Student: The target is a Clp R domain-containing protein from Burkholderia: MMLVDLAPLMNRLNAYTRRALGKGIGQCVAYGQYEISVEHLLVNLLDDDQADIPLLLHGRNVDAALVRHAIRQSIETRRTGNVGRPAFSPLLYDLLQDAWLIASVNLNESCIRSGAIMLALVARWNYYSLGKYAPTLGKLDRNLMRREFRQIRDVSIEAHLHVCVAG

The starting binder is a nanobody: EVQLVESGGGLVQAGGSLRLSCVASGIDISDNYLAWYRQPPGNERDWVATIGEDSTNYADSVKGRFTVSRDNAKNTLYLQMNSLEPEDTATYYCWDYFYEIWGQGTLVTVSS

Predicted starting complex, target first:
């Protein structure tokens, strides 16, 4: 459920997360799928090992490559044959709103960096069904993840992505 | 404030050409997945063409005749339409998959 206008929310994405979502949209369209999903976003957020999410997973001894593989498999089983326009899934809207709340309130970030997206997934892990991709994801603790984010915040490639306003 | 505005539509004879533009304001459409759709009179909107970061795709009915392109510096999506046929008569809309926004449409009429 959208509680805020989509365009201002999307303009809060940093360059890395914006590109990852764009890639996910493209994959959904190319595969003829019906929904642009959390999986489409998350698989692309895992592409650069120096970005927030792979660094967070590494710090928690979770193999990002195994997670990426599981997410790709989930995407590949989705219904295809869509000849129309795909829609964003309701969970994707919720995730981006949760991530903005975490970034702005808890992290004092001007943009949504992918670490905020990961924290949102962990904070409401049952809602987002995060553990379906790997059993180890179901064991991630919200408080430990917030501490790990502080460890990687300044070394991530996303640390330098301060400008997020598109218009 | 946020909008897509199509232009370049009009009346053209069969075999002719038109170039449509879709200018974005209030948002940045650079590298977004964008599409052209068209709505023939009394019908549903049909997909025409899609442009992504590294790819373009076309409906079979327009392949070889239409070319989608963009100019990120001008925040503008284009549709070059060649060898127009009466069946191409429609209101043409641009769509941004990232922002989930339509333009207002521009009418193309192809006379026999």
């Amino acid at each position: 459920m959208m509680l805020v206008d989509l365009a201002p929310l999307m303009n809060r994405l940093n360059a890395y997360t914006r590109r990852a979502l764009g890639k996910g949209i493209g994959q959904c369209v190319a595969y003829g799928q019906y929904e642009i999903s959390v999986e489409h976003l998350l698989v692309n957020l895992l592409d650069d090992d120096q970005a927030d999410i792979p660094l967070l997973l590494h710090g928690r001894n979770v193999d990002a490559a195994l997670v990426r593989h599981a997410i790709r498999q989930s995407i590949e089983t989705r219904r295809t044959g869509n000849v129309g326009r795909p829609a964003f899934s309701p969970l994707l809207y919720d995730l981006l709103q949760d991530a903005w709340l975490i970034a702005s309130v808890n992290l004092n970030e001007s943009c949504i960096r992918s670490g905020a997206i990961m924290l949102a997934l962990v904070a409401r892990w049952n809602y987002y069904s995060l553990g379906k991709y790997a059993p180890t994801l179901g064991k991630l603790d919200r408080n430990l993840m917030r501490r790990e984010f502080r460890q990687i915040r300044d070394v991530s490639i996303e640390a330098h992505l301060h400008v997020c306003v598109a218009g | 404030e946020v909008q897509l505005v199509e232009s370049g539509g009009g009346l053209v004879q069969a075999g002719g050409s038109l170039r449509l533009s879709c200018v974005a304001s209030g948002i940045d459409i650079s590298d977004n997945y964008l599409a052209w759709y068209r709505q023939p009179p009394g019908n549903e909107r049909d997909w025409v063409a899609t442009i992504g970061e590294d790819s373009t795709n076309y409906a079979d009915s327009v392949k070889g005749r239409f070319t989608v392109s963009r100019d990120n510096a001008k925040n503008t999506l284009y549709l070059q339409m060649n060898s127009l046929e009466p069946e191409d008569t429609a209101t043409y809309y641009c769509w941004d998959y990232f922002y989930e926004i339509w333009g207002q449409g521009t009418l193309v009429t192809v006379s026999s």

Where do they meet?

Tutor: Mainly on a helical stretch of the target, from L6 to A30, and a loop from V83 to F88. The site combines hydrophobic residues such as M10, L21, I25 and V29 with positively charged R18, R19, K23 and R85. The binder reaches it with all three CDR loops and some framework. Numbering is sequential along each chain, with no antibody scheme. All structures and binding changes here are computed, with nothing measured in a lab.

Student: The first trial is I27M, in the binder's CDR1. What happens?

Tutor: It is expected to be a weaker binder than the start, which remains the current lead. Isoleucine only grazes target A7, and methionine grazes A166 instead. Such faint contacts don't explain the decline.

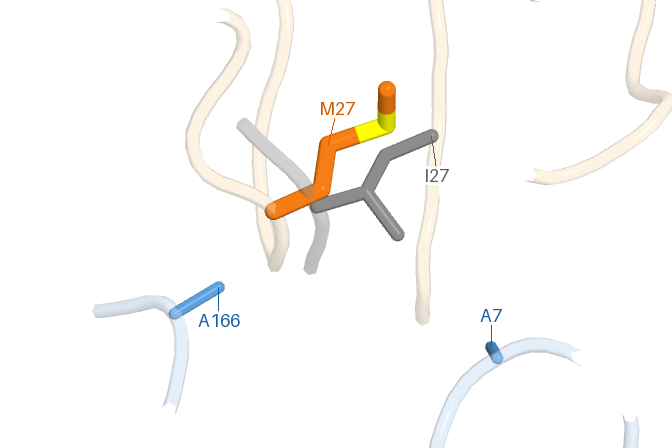
I27M near target A7 and A166, with the old side chain gray, the new one orange and target residues blue. Each close-up shows one of several predicted models, with close polar atoms joined by dashes; the text counts only contacts that most of the models share.

Student: What about N32W, in the same loop?

Tutor: Expect a weaker binder, so the swap is dropped. Asparagine hydrogen-bonds to target R18, whereas tryptophan finds no lasting contact. Binder Y33 picks up target G22, but that apparently cannot make up for losing a polar partner for the arginine.

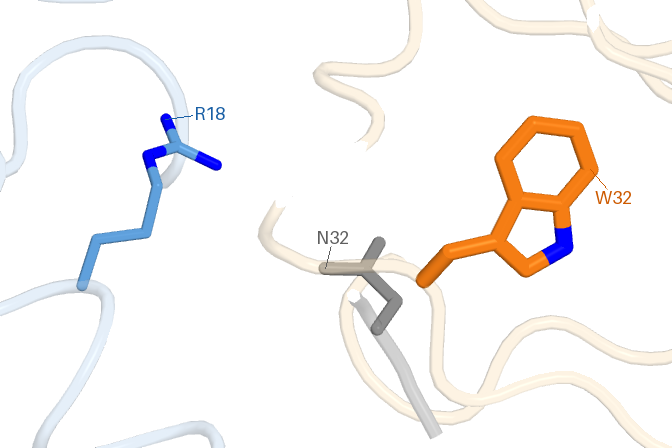
N32W beside target R18.

Student: And F98Y, in CDR3?

Tutor: This too is expected to bind more weakly and is set aside. Phenylalanine nestles against target M10, L13, R18, L21 and I25, and tyrosine keeps all but L13. Its added hydroxyl is probably unwelcome in such greasy surroundings.

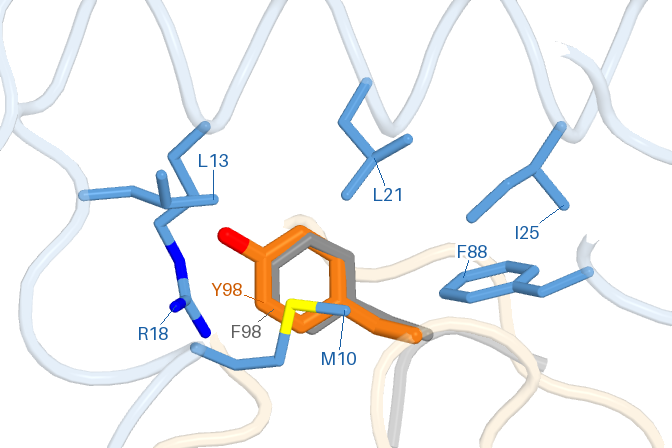
F98Y among target M10, L13, R18, L21 and I25.

Student: How does T50V fare in CDR2?

Tutor: The prediction is a weaker binder, leaving the start in the lead. Both side chains merely brush target V29. Elsewhere, binder F98 loses M10 and L13 while gaining G22, so the cost may be indirect.

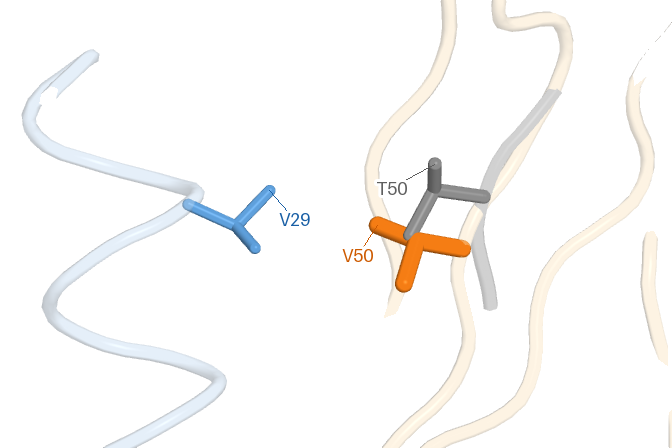
T50V next to target V29.

Student: What does Y97R do in CDR3?

Tutor: It is expected to be a much weaker binder and is discarded. Tyrosine lies against target I25, V29 and P86, while with arginine the binder cannot be placed reliably. A flexible, charged chain is plausibly a poor substitute for a broad ring on that hydrophobic patch.

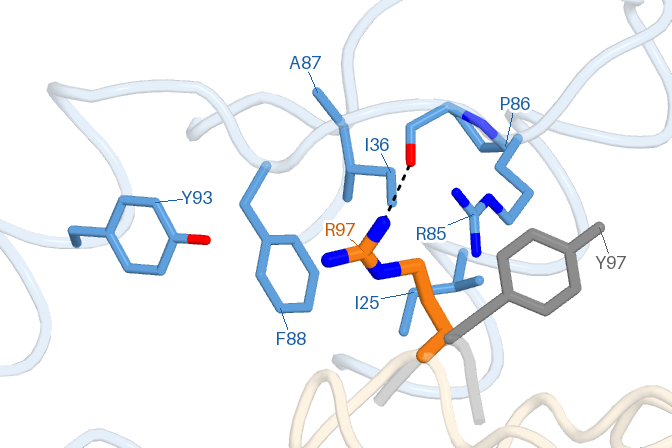
Y97R with target I25, R85, P86 and F88.

Student: Back in CDR1, what about N32E?

Tutor: A stronger binder is expected, and it becomes the current lead. The hydrogen bond to target R18 turns into a salt bridge, and the backbone of binder D31 also bonds to R18. Binder Y33 and Y37 gain contacts while CDR3 sheds some, but pairing opposite charges is the likeliest source of the benefit.

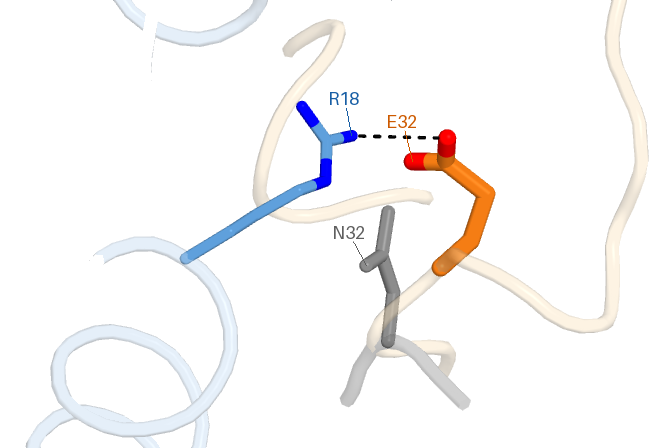
N32E beside target R18.

Student: With E32 in place, how does W95F do in CDR3?

Tutor: Predicted binding is about the same, so the lead keeps tryptophan. Either ring rests against target R85, amid small gains and losses elsewhere. Aromatic faces suit arginine's flat charged group, and the smaller ring seems sufficient.

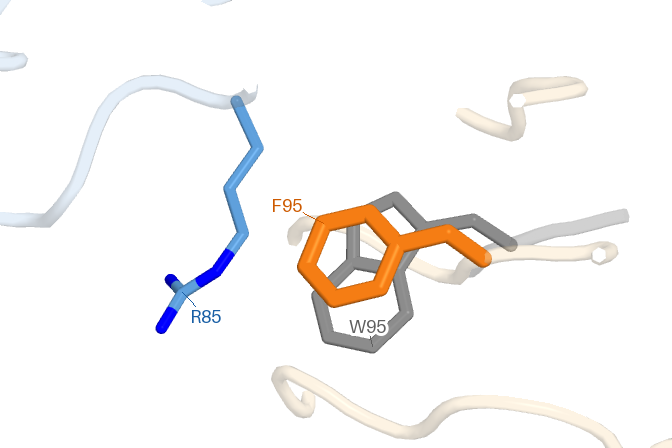
W95F against target R85.

Student: What if F98Y is made on this lead?

Tutor: It is expected to be a far weaker binder, and F98 stays. Tyrosine retains target M10, R18, L21 and I25, and even adds a hydrogen bond to the R18 backbone. The contacts alone don't account for that drop. Both trials of this swap suggest that accommodating a hydroxyl here costs more than it returns.

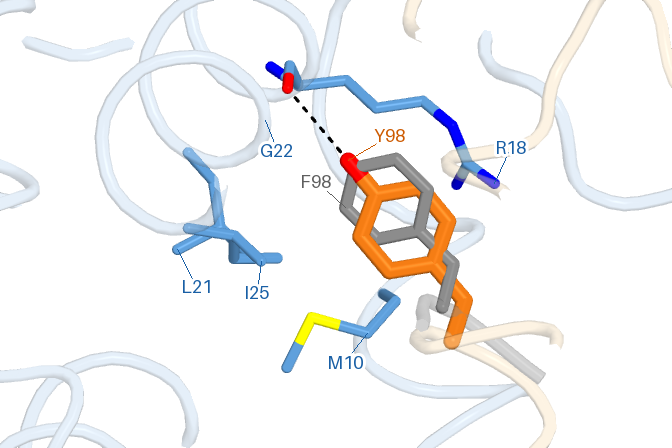
F98Y among target M10, R18, L21, G22 and I25.

Student: And next door, Y99L?

Tutor: That gives a weaker binder in the prediction, so it is not kept. Tyrosine touches target A7 and hydrogen-bonds to N11, while leucine keeps only A7. The missing bond is a possible cause, though one swap cannot establish that.

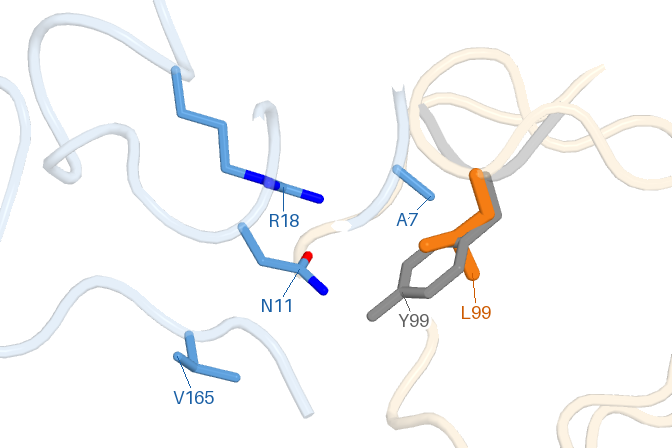
Y99L near target A7, N11 and R18.

Student: How about Y99D?

Tutor: It is expected to bind about as well as the lead, which stands. Aspartate only skims target A7 and N11, so tyrosine's hydrogen bond appears dispensable. Losing that bond therefore doesn't by itself explain the leucine result.

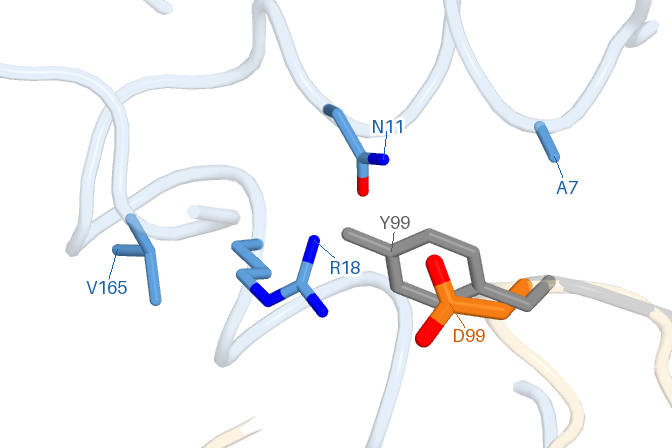
Y99D near target A7, N11 and R18.

Student: What comes of N57Y, in CDR2?

Tutor: The design is expected to be a stronger binder and takes over as the current lead. Asparagine touches target A30, and tyrosine covers both A30 and G26. Those small residues leave a shallow patch of helix that probably suits a flat ring. Binder Y33 also gives up G26 and gains a hydrogen bond to the backbone of target G22, which may contribute.

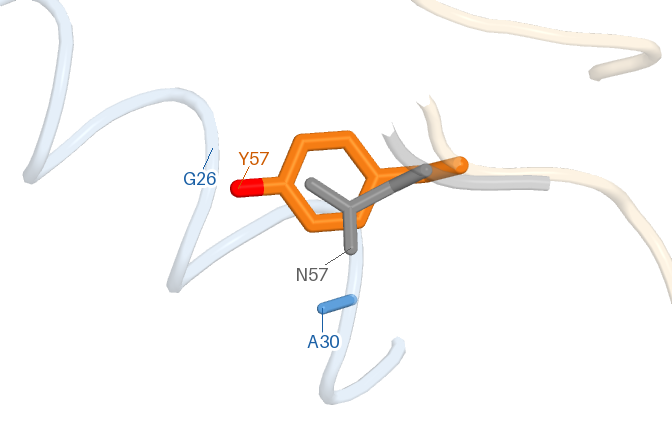
N57Y over target G26 and A30.

Student: And Y97T, in CDR3?

Tutor: A much weaker binder is expected, so Y97 remains. As with arginine, no trustworthy arrangement of the complex emerges. Threonine is presumably too short to span target I25, V29 and P86. Together, the two swaps suggest that this ring helps anchor the binder.

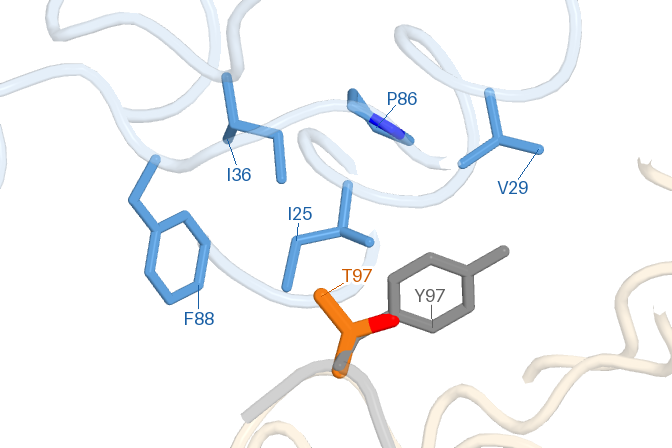
Y97T with target I25, V29, P86 and F88.

Student: What does S55E do in CDR2?

Tutor: It is expected to make a stronger binder, and it joins E32 and Y57 in the current lead. Serine has no persistent contact, while glutamate just reaches target K23. No salt bridge appears, but attraction to the lysine may still help. Binder Y33 also gains K23, while losing I25 and its hydrogen bond to G22, so the cause is uncertain.

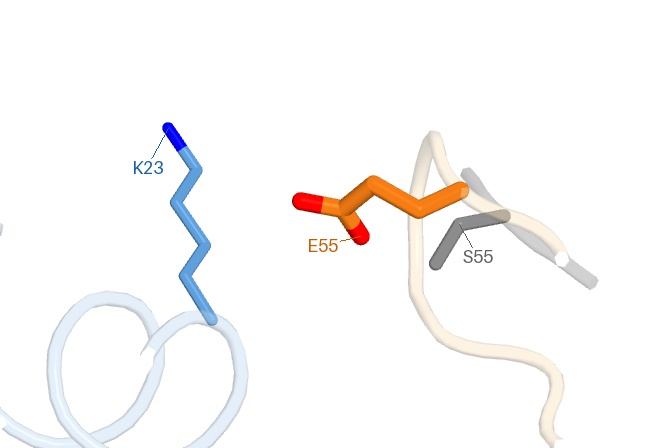
S55E near target K23.

Student: What about Y99F in CDR3?

Tutor: Expected binding is essentially unchanged, and the lead stays as it is. By now tyrosine simply leans on target N11, with no hydrogen bond. Phenylalanine does the same and also touches V165, so the hydroxyl seems to add little.

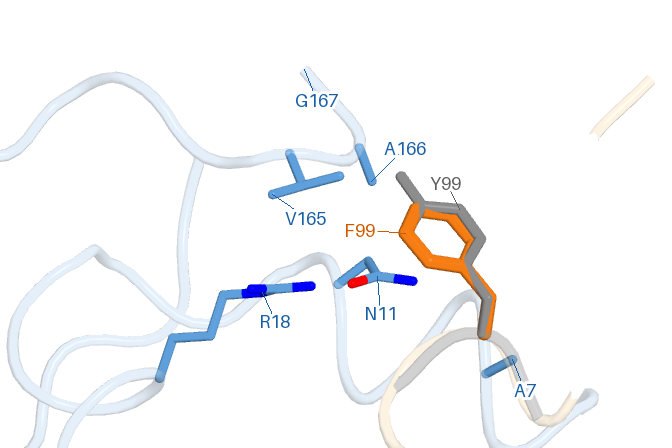
Y99F near target A7, N11 and V165.

Student: And E32D, in CDR1?

Tutor: The binder is expected to be neither stronger nor weaker, so glutamate is retained. The shorter aspartate still forms the salt bridge with target R18. With asparagine and tryptophan as comparisons, this suggests that charge matters more here than exact reach.

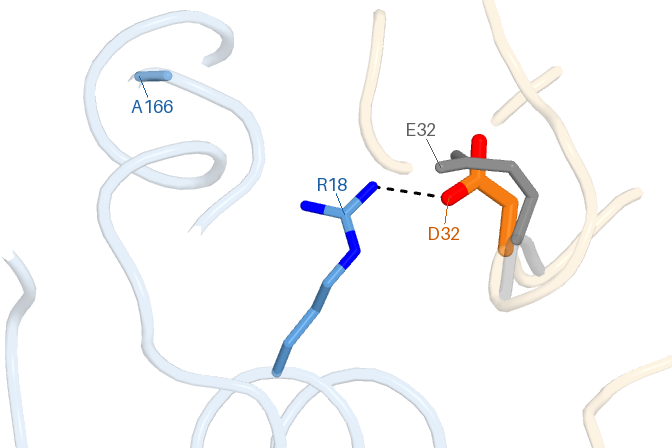
E32D with target R18 and A166.

Student: How does Y33F fare beside it?

Tutor: The swap is expected to yield a weaker binder and is left out. Tyrosine sits against target G22 and K23, but phenylalanine holds only G22, and binder F98 loses its own contact with G22. The hydroxyl makes no hydrogen bond to the target in this lead, so it may help through extra reach or polarity near the lysine.

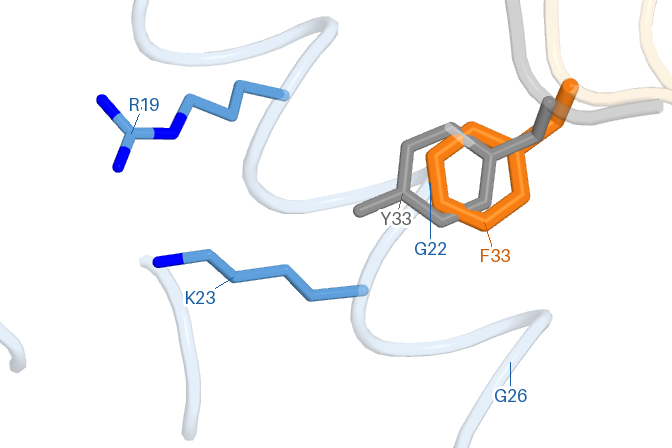
Y33F with target R19, G22, K23 and G26.

Student: And Y33G?

Tutor: Expect a far weaker binder, so the lead keeps tyrosine. Glycine has no side chain to cover target G22 or K23, and it may also loosen the loop. Since this costs more than removing the hydroxyl alone, the ring itself probably matters.

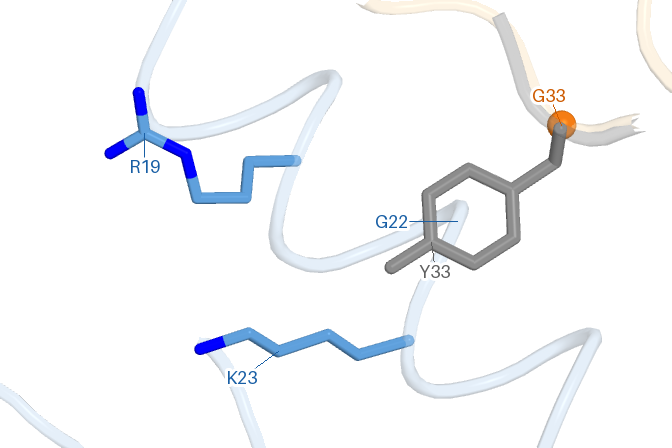
Y33G with target R19, G22 and K23.

Student: Which design comes out best overall?

Tutor: The one carrying N32E, S55E and N57Y. It is expected to be a much stronger binder than the start, and its interface is modelled with confidence.

Its sequence is: EVQLVESGGGLVQAGGSLRLSCVASGIDISDEYLAWYRQPPGNERDWVATIGEDETYYADSVKGRFTVSRDNAKNTLYLQMNSLEPEDTATYYCWDYFYEIWGQGTLVTVSS

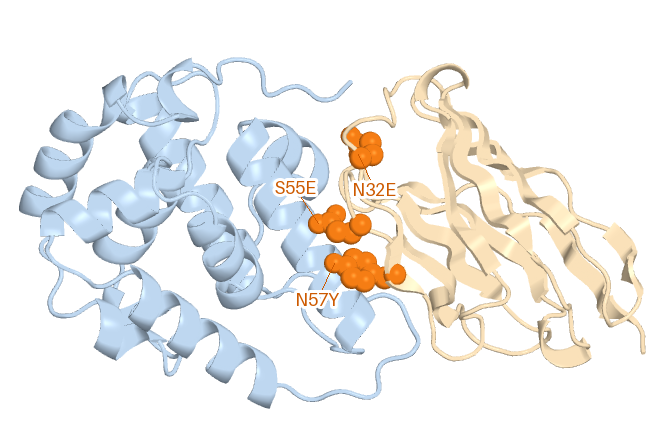
The whole final complex, with the target pale blue, the binder pale orange and the side chains that differ from the start as orange spheres.

Student: So what does this target want from a binder?

Tutor: The predictions favor an aromatic core bordered by acids. Binder F98 covers the patch around target M10, L21 and I25, where phenylalanine is preferred to tyrosine. Binder Y97 supplies a broad ring over I25 and V29. Tyrosines at binder positions 33 and 57 suit the helix surface at G22 and K23, and at G26 and A30, respectively.

For the target's positive charges, the predictions favor either acid at binder position 32, facing R18, and glutamate at 55, near K23. Binder E53 pairs with R19 and framework W47 contacts V29, A30 and V83, though neither is tested by a swap. Against R85, binder position 95 accepts tryptophan or phenylalanine, and position 99 tolerates aspartate or phenylalanine in place of tyrosine.

The predictions most strongly disfavor arginine or threonine at binder position 97, glycine at 33 and a hydroxyl on the ring at 98. They also count against tryptophan at 32, phenylalanine at 33, leucine at 99, methionine at 27 and valine at 50.